The binder covers a patch of β-strands and bordering loops on a VOC family protein from Streptosporangiales, a surface that mixes nonpolar and charged side chains. The starting design is a 63-residue minibinder with two helices joined by a loop.

Target: MTPHITGREKAAVPDPLGIQALSACISVGDLDACIAWYTQNLGFRLLKLVQFPELGARVAFLTGHSLRLELAEQAEAEPGPRRQDPPRHSVVRGVTQIAFYVTDAESILARARQHGLNVAMDLATVPELGLKAFFVRDPEENLIEFIELTDA

Starting design and first lead: MTEEELRRKLRRMDRHEERLMDEIDRSPDDGGDDGYSKEELKAAMRRWFRFFKELLREKARRQ

Computed backbone of the complex, before any changes:
Amino acid sequence: MTPHITGREKAAVPDPLGIQALSACISVGDLDACIAWYTQNLGFRLLKLVQFPELGARVAFLTGHSLRLELAEQAEAEPGPRRQDPPRHSVVRGVTQIAFYVTDAESILARARQHGLNVAMDLATVPELGLKAFFVRDPEENLIEFIELTDA
Amino acid sequence: MTEEELRRKLRRMDRHEERLMDEIDRSPDDGGDDGYSKEELKAAMRRWFRFFKELLREKARRQ
Repeated sequence: MTPHITGREKAAVPDPLGIQALSACISVGDLDACIAWYTQNLGFRLLKLVQFPELGARVAFLTGHSLRLELAEQAEAEPGPRRQDPPRHSVVRGVTQIAFYVTDAESILARARQHGLNVAMDLATVPELGLKAFFVRDPEENLIEFIELTDA
Repeated sequence: MTEEELRRKLRRMDRHEERLMDEIDRSPDDGGDDGYSKEELKAAMRRWFRFFKELLREKARRQ
């Protein structure tokens, strides 16, 4: 069992689905750029790269923070529509962002700017919700959100 | 593509998949937190092979 389940299994709440983990899979136009971005900026590690020359495709398996990320590049894949910047990112239905809960959003934002990352929304401090959050874009222009809970 | 070409590509993909499964089985445990067990990584890779084989068959039918 991986660290997705920290500590002991909770005995008081039924879990009829038995969900053990979450994996995100992203179709990308430039696999090498995306591998570099996630490994250099978000601390993921490339576990395996598999080629499918019959389809002109490659799949990278990344892991980190007890998380699973799979990036797929496929020669005939077409670019999807660009999701609008926050706060308009949810006006079109679908998956809107990947969010990471972090301990120090300001430090991560400072590092992101120092490394020239694409900041899609500057830090917002929302005291009524007890959080700070900002967004960047990965090389495929997916929205990546960082959320710090401030009332812990 | 022809049916013969499709079968050749599918057999090549099957052999590649088998080699990757064997490679994972022989890999040393690295002791790190990589988020995948060997069985989970094999399952994830088999899932991609299945998807791409199905896509390849679909392309052949459109011809």

All structures and binding effects here are computed, not measured, and may be mistaken. Substitutions are always in the binder, and each variant is compared with the current lead.

## Variant 1

Problem: Binder E23 forms a salt bridge with target K48, while binder Y36, in the loop, rests on target L47 and R68 and hydrogen-bonds to E70. Is E23T+Y36F bad news for binding?

Solution: No, the predicted news is neutral, and the lead stays. The salt bridge and hydrogen bond go, while the phenylalanine adds packing on target F61 and E70. Losses and gains may cancel.

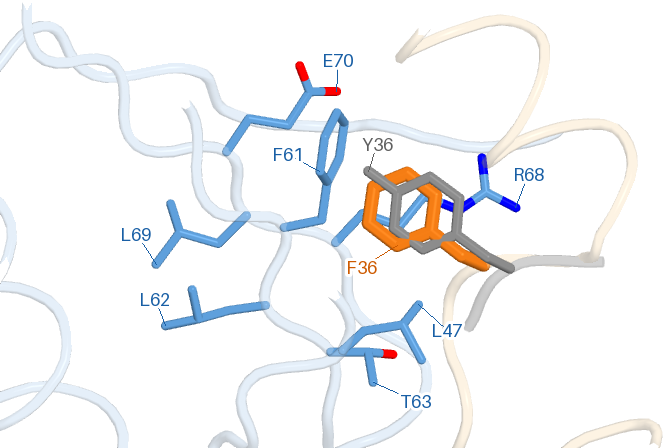
Y36F near target L47, F61, R68 and E70, with the old side chain gray, the new one orange and target residues blue. Each close-up shows one of several predicted models, with close polar atoms joined by dashes; the text counts only contacts that most of the models share.

## Variant 2

Problem: Binder M13 touches target E54. Binder W48, in helix 2, covers target V59, F61 and A72 and hydrogen-bonds to E70. What is the net effect of M13Y+W48N?

Solution: A net loss in predicted binding. The tyrosine reaches target F52 and hydrogen-bonds to E54, but the asparagine retains only target V59. Giving up the broad indole ring probably costs more than the tyrosine returns.

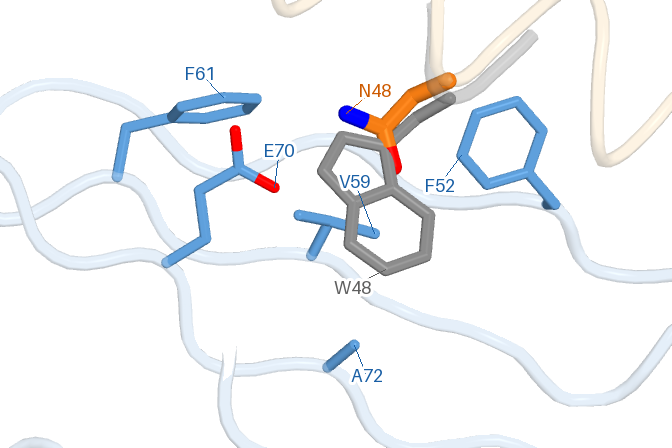
W48N beside target V59, F61, E70 and A72.

## Variant 3

Problem: Binder S27 has no lasting target contact, and binder Y36 still meets target L47, R68 and E70. Does S27M+Y36F weaken the interaction?

Solution: No, the modelled interaction tightens, and this becomes the current lead. The methionine settles on target L47, the phenylalanine again reaches F61, and binder W48 picks up target C25. Extra nonpolar coverage may explain the gain, though Y36F was neutral alongside E23T.

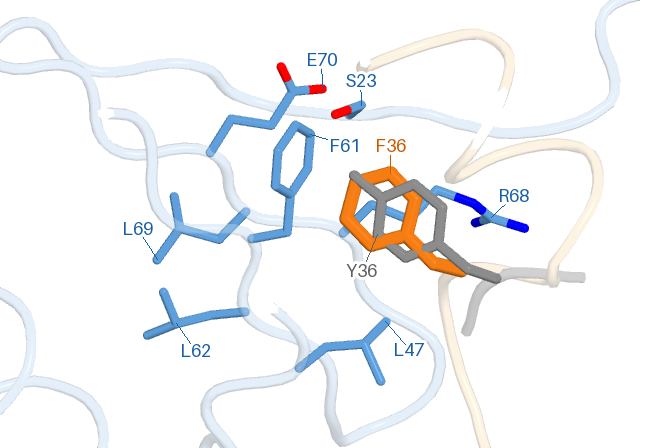
Y36F among target L47, F61, R68 and E70.

## Variant 4

Problem: Binder F36 contacts target L47, F61, R68 and E70, and binder W48 spans target C25, V59, F61, E70 and A72. Does F36W+W48H impair binding?

Solution: Yes, predicted binding is severely impaired. The new tryptophan adds target T63 and a hydrogen bond to the L62 backbone. The histidine keeps the bond to target E70 but loses C25 and A72, suggesting that this bond cannot replace a large ring's packing. Either substitution could be responsible.

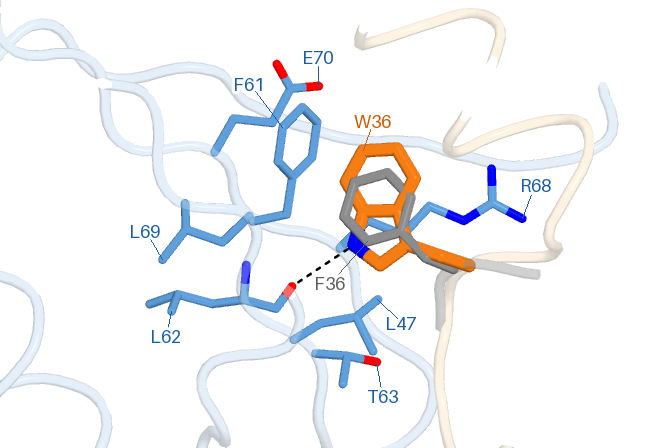
F36W near target L47, F61, L62 and T63.

## Variant 5

Problem: In helix 2, binder L41 lies on target L47 and F61, and binder F52 on target F52, L55, A57, V59 and Q74. How does L41I+F52Y look for binding?

Solution: Poor; computed binding deteriorates. The isoleucine loses target F61, and the tyrosine loses V59 and Q74. Its hydroxyl may fit badly in this largely nonpolar site.

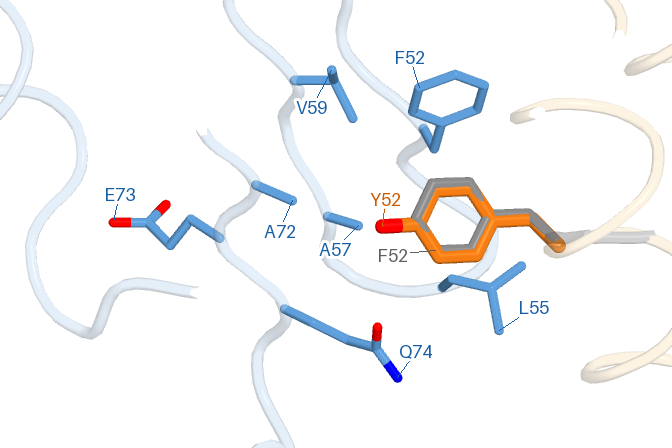
F52Y beside target F52, L55, A57 and V59.

## Variant 6

Problem: Binder E23 and K59 form salt bridges with target K48 and E76, respectively. Does E23M+K59Y spell trouble?

Solution: Yes, binding is predicted to suffer. The methionine only grazes target K48, and the tyrosine leans on L55 and E76. That packing may not repay the loss of both charge pairs.

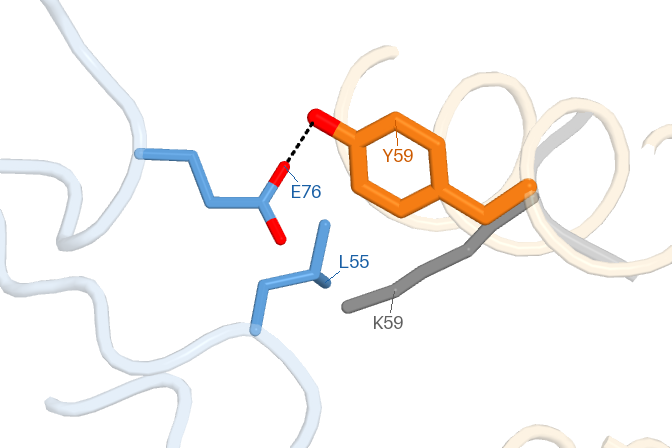
K59Y next to target L55 and E76.

## Variant 7

Problem: In helix 2, binder M45 touches target K48, V50 and F61, while binder R46 has no regular partner. What is the net effect of M45I+R46K?

Solution: A net gain in predicted binding, and both substitutions enter the lead. The isoleucine keeps target V50 and F61, the lysine remains unengaged, and the binder loop gains backbone hydrogen bonds to target S66. A less flexible nonpolar side chain may suit position 45, but neither substitution is tested alone.

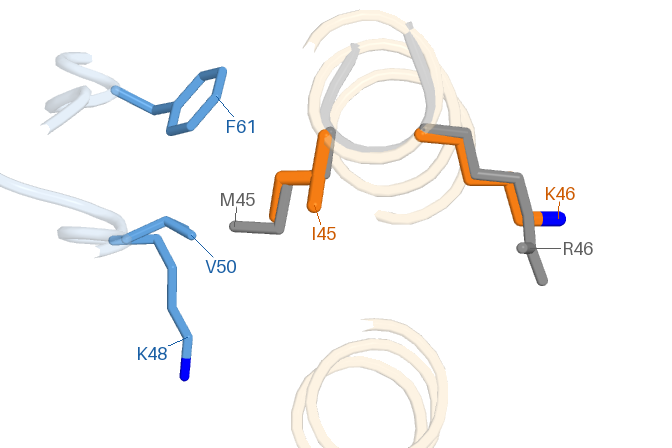
M45I+R46K, with target K48, V50 and F61.

## Variant 8

Problem: Binder F36 now contacts target L47, F61, L62, T63, R68 and E70, whereas binder L55 merely brushes target L55 and Q74. Does F36L+L55S weaken the interaction?

Solution: Yes, the modelled interaction weakens. The leucine reaches only target L47 and R68, the serine contributes little, and other binder loop contacts fall away. The aromatic ring may help hold the loop in place.

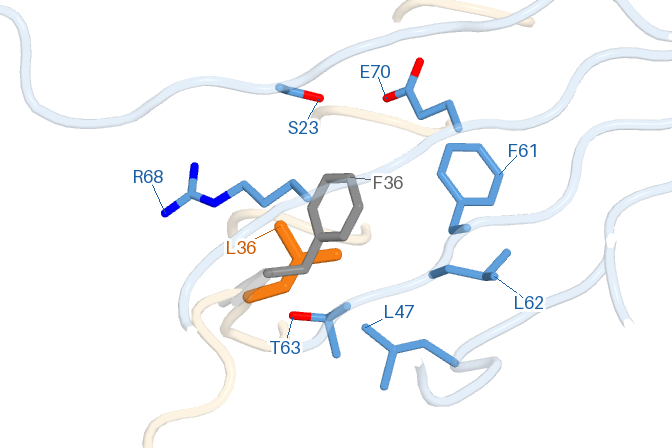
F36L near target L47, F61 and R68.

## Variant 9

Problem: Binder L41 touches target L47, K48 and F61, and binder K59 pairs with target E76. Does L41I+K59E impair binding?

Solution: No; predicted binding is left intact, and the lead is unchanged. The isoleucine holds target L47 and F61, while the glutamate finds no partner. The bridge to target E76 seems dispensable, and F52Y becomes the likelier culprit in variant 5, although the lead differed then.

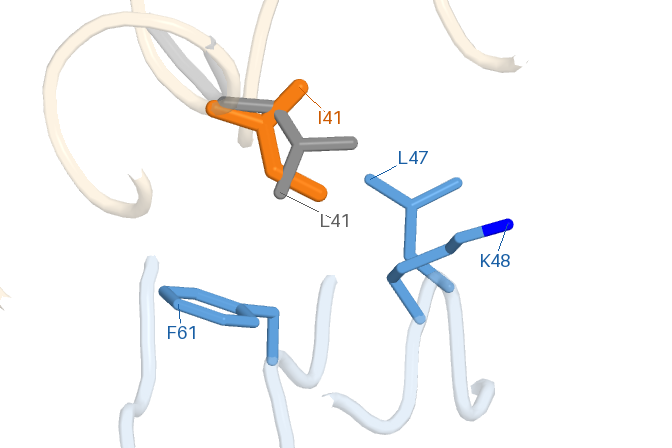
L41I against target L47, K48 and F61.

## Variant 10

Problem: Binder D34 forms a salt bridge with target R45 and backbone hydrogen bonds with T63, G64 and S66. Binder F36 fills the site around target L47 and F61. How does D34L+F36Y look?

Solution: Very poor; computed binding drops sharply. The leucine touches target L47 but, of the polar links, keeps only the one to T63. The tyrosine meets just target L47 and R68. Since the starting design accommodates that tyrosine, losing the aspartate's anchoring is probably an important factor.

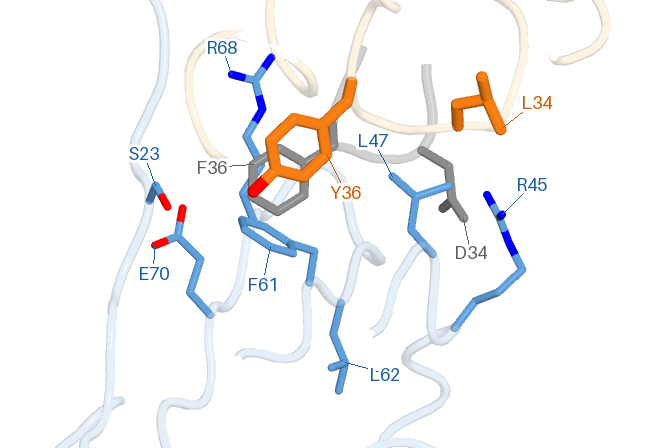
D34L+F36Y near target R45, L47, F61 and R68.

## Variant 11

Problem: Binder D33 hydrogen-bonds through its backbone to target S66, and binder L55 skims target L55 and Q74. Is D33K+L55M bad news?

Solution: No, good news: predicted binding rises, and both substitutions are carried forward. The lysine preserves the backbone bond, and the methionine lightly touches target L55, Q74 and E76. These contacts do not explain the gain.

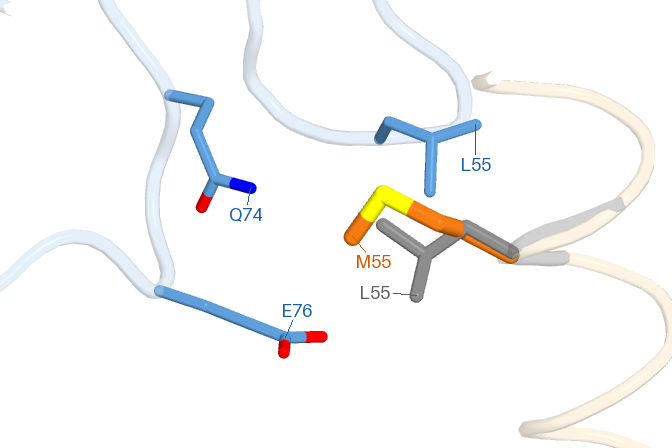
L55M near target L55, Q74 and E76.

## Variant 12

Problem: Binder E23 pairs with target K48, and binder L56 rests on target L55. What is the net effect of E23Y+L56F?

Solution: A large net loss in predicted binding. The tyrosine lies against target K48 without the salt bridge. The phenylalanine adds target E54, while binder M13 loses target L55, so the ring may crowd the spot where both helices meet this target loop.

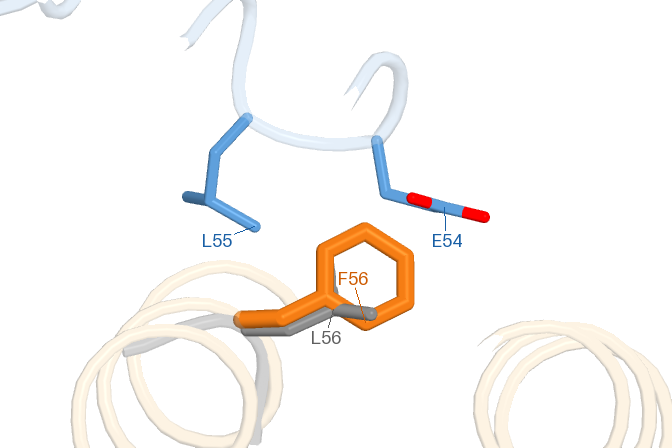
L56F beside target E54 and L55.

## Variant 13

Problem: Binder L20, in helix 1, sits on target V50, and binder A44, in helix 2, on target F61. Does L20W+A44N weaken the interaction?

Solution: Yes, the modelled interaction is weaker. The tryptophan spreads over target K48, L49 and V50, and the asparagine stays on F61. Despite the added contacts, the bulk, or an amide against a nonpolar ring, may be unfavorable.

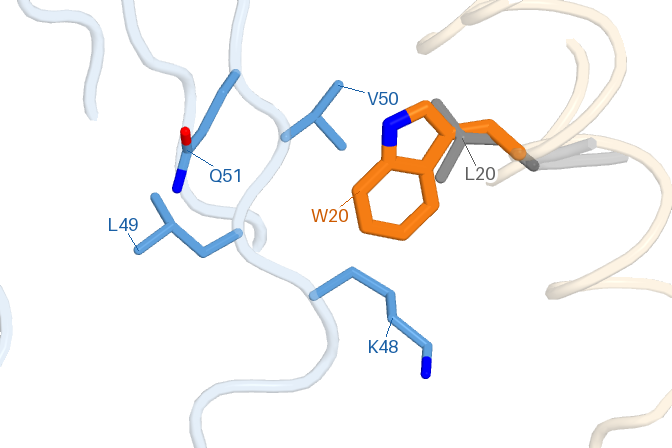
L20W over target K48, L49 and V50.

## Variant 14

Problem: Binder G32, in the loop, just reaches target R68, and binder I45 covers target V50 and F61. Does G32A+I45Q impair binding?

Solution: Yes, heavily, according to the prediction. The alanine has no persistent contact, and the glutamine keeps the isoleucine's neighbors. Burying a polar amide there is probably costly, and losing glycine may also strain the loop.

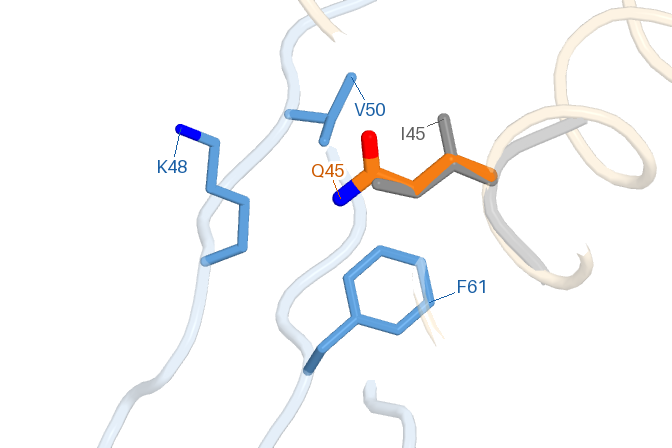
I45Q against target V50 and F61.

## Variant 15

Problem: Binder A44 touches target F61, and binder F49 touches target F52. How does A44W+F49W look for binding?

Solution: Very poor; computed binding falls steeply. Binder W44 adds target R68 and a hydrogen bond to E70, and binder W49 adds target V50. Yet the binder loop loses contacts with target L47 and S66, as though the extra bulk displaces it.

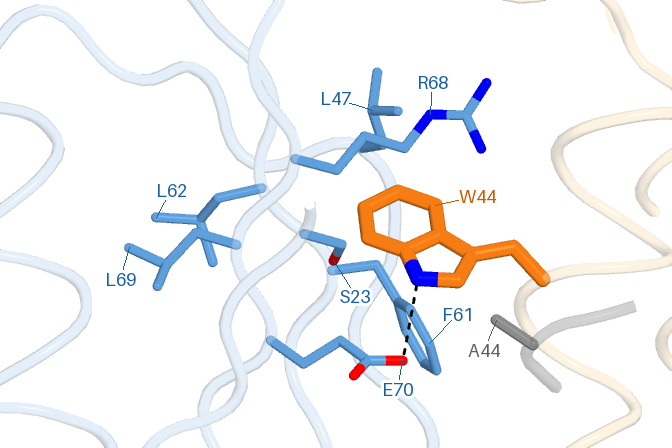
A44W near target F61, R68 and E70.

## Variant 16

Problem: In helix 1, binder K9 lies against target E54, and binder E23 pairs with target K48. Is K9Y+E23D bad news?

Solution: No, the prediction is neutral, and the lead stands. The tyrosine keeps contact with target E54, while the shorter aspartate hardly reaches K48. As in variant 1, that salt bridge appears nonessential.

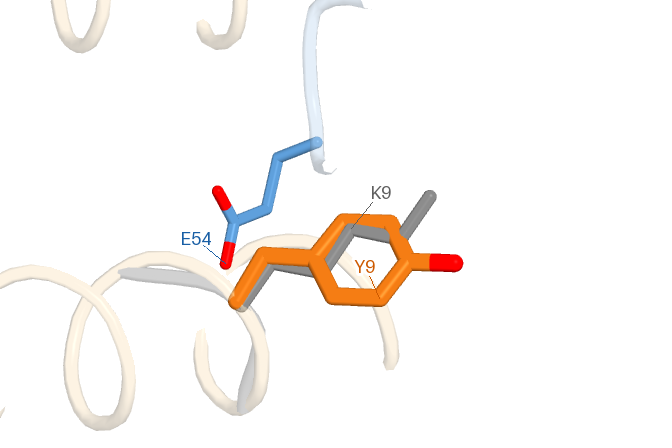
K9Y next to target E54.

## Variant 17

Problem: Binder I45 covers target V50 and F61, while binder K59 now only brushes target L55 and E76. What is the net effect of I45D+K59I?

Solution: A large net loss in predicted binding. The aspartate loses target V50, and the new isoleucine remains peripheral. A charge buried against target F61 is the likely cause, in keeping with the result for I45Q.

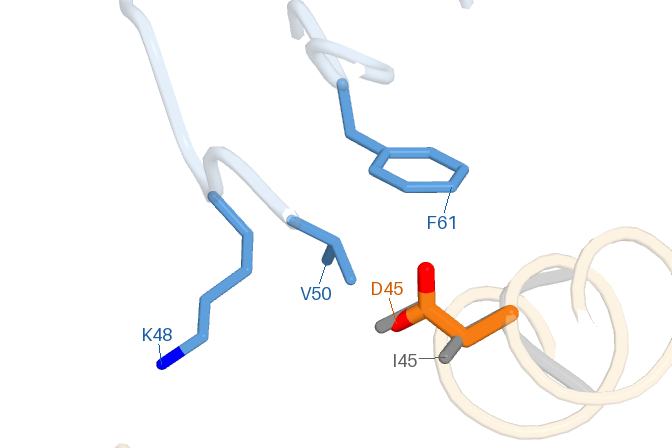
I45D beside target V50 and F61.

## Variant 18

Problem: Binder F49 and F52 both touch target F52, and binder F52 also meets target L55 and A57. Does F49H+F52R weaken the interaction?

Solution: Yes, the modelled interaction weakens. The histidine stays on target F52, and the arginine trades target A57 for a hydrogen bond to Q74. More polar side chains probably suit this greasy patch less well.

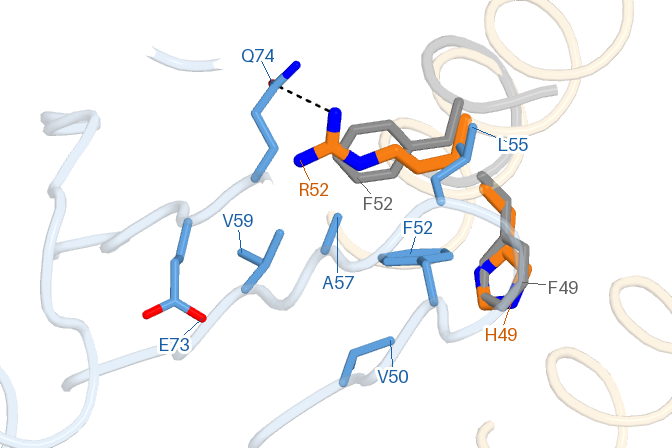
F49H+F52R near target F52, L55, A57 and Q74.

## What this target wants

The best design is variant 11, which carries S27M+D33K+Y36F+M45I+R46K+L55M. It is predicted to bind far better than the start, with a confidently modelled interface.

Final design: MTEEELRRKLRRMDRHEERLMDEIDRMPDDGGKDGFSKEELKAAIKRWFRFFKEMLREKARRQ

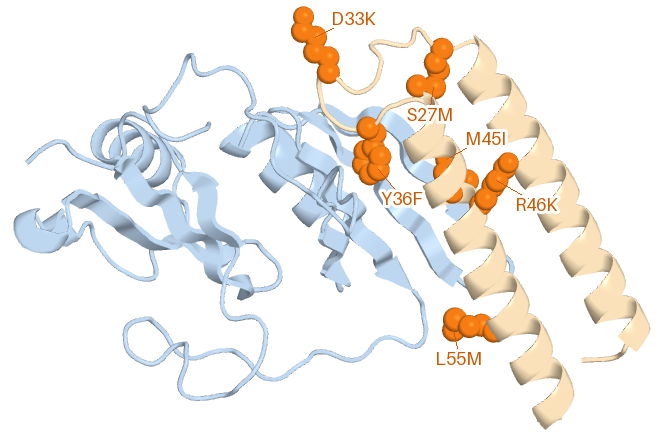
The final complex, with the target pale blue, the binder pale orange and side chains that differ from the start as orange spheres.

Because substitutions come in pairs, preferences at single positions are inferences. The predictions favor a nonpolar face on binder helix 2: tryptophan at 48 over target V59, F61 and A72, isoleucine at 45 on target V50 and F61, and phenylalanines at 49 and 52 against target F52. Alanine suits binder position 44, and leucine suits 20, 41 and 56, with isoleucine tolerated at 41 in a later lead.

In the binder loop, they favor methionine at 27 and phenylalanine at 36 around target L47, plus aspartate at 34 facing target R45, with the backbone bonded to target T63, G64 and S66. The outlying salt bridges from binder positions 23 and 59 appear individually expendable.

The predictions disfavor polar or charged replacements at binder positions 44, 45, 49 and 52, smaller side chains at 36 and 48, and bulky rings at 20, 44 and 56, even where these add contacts.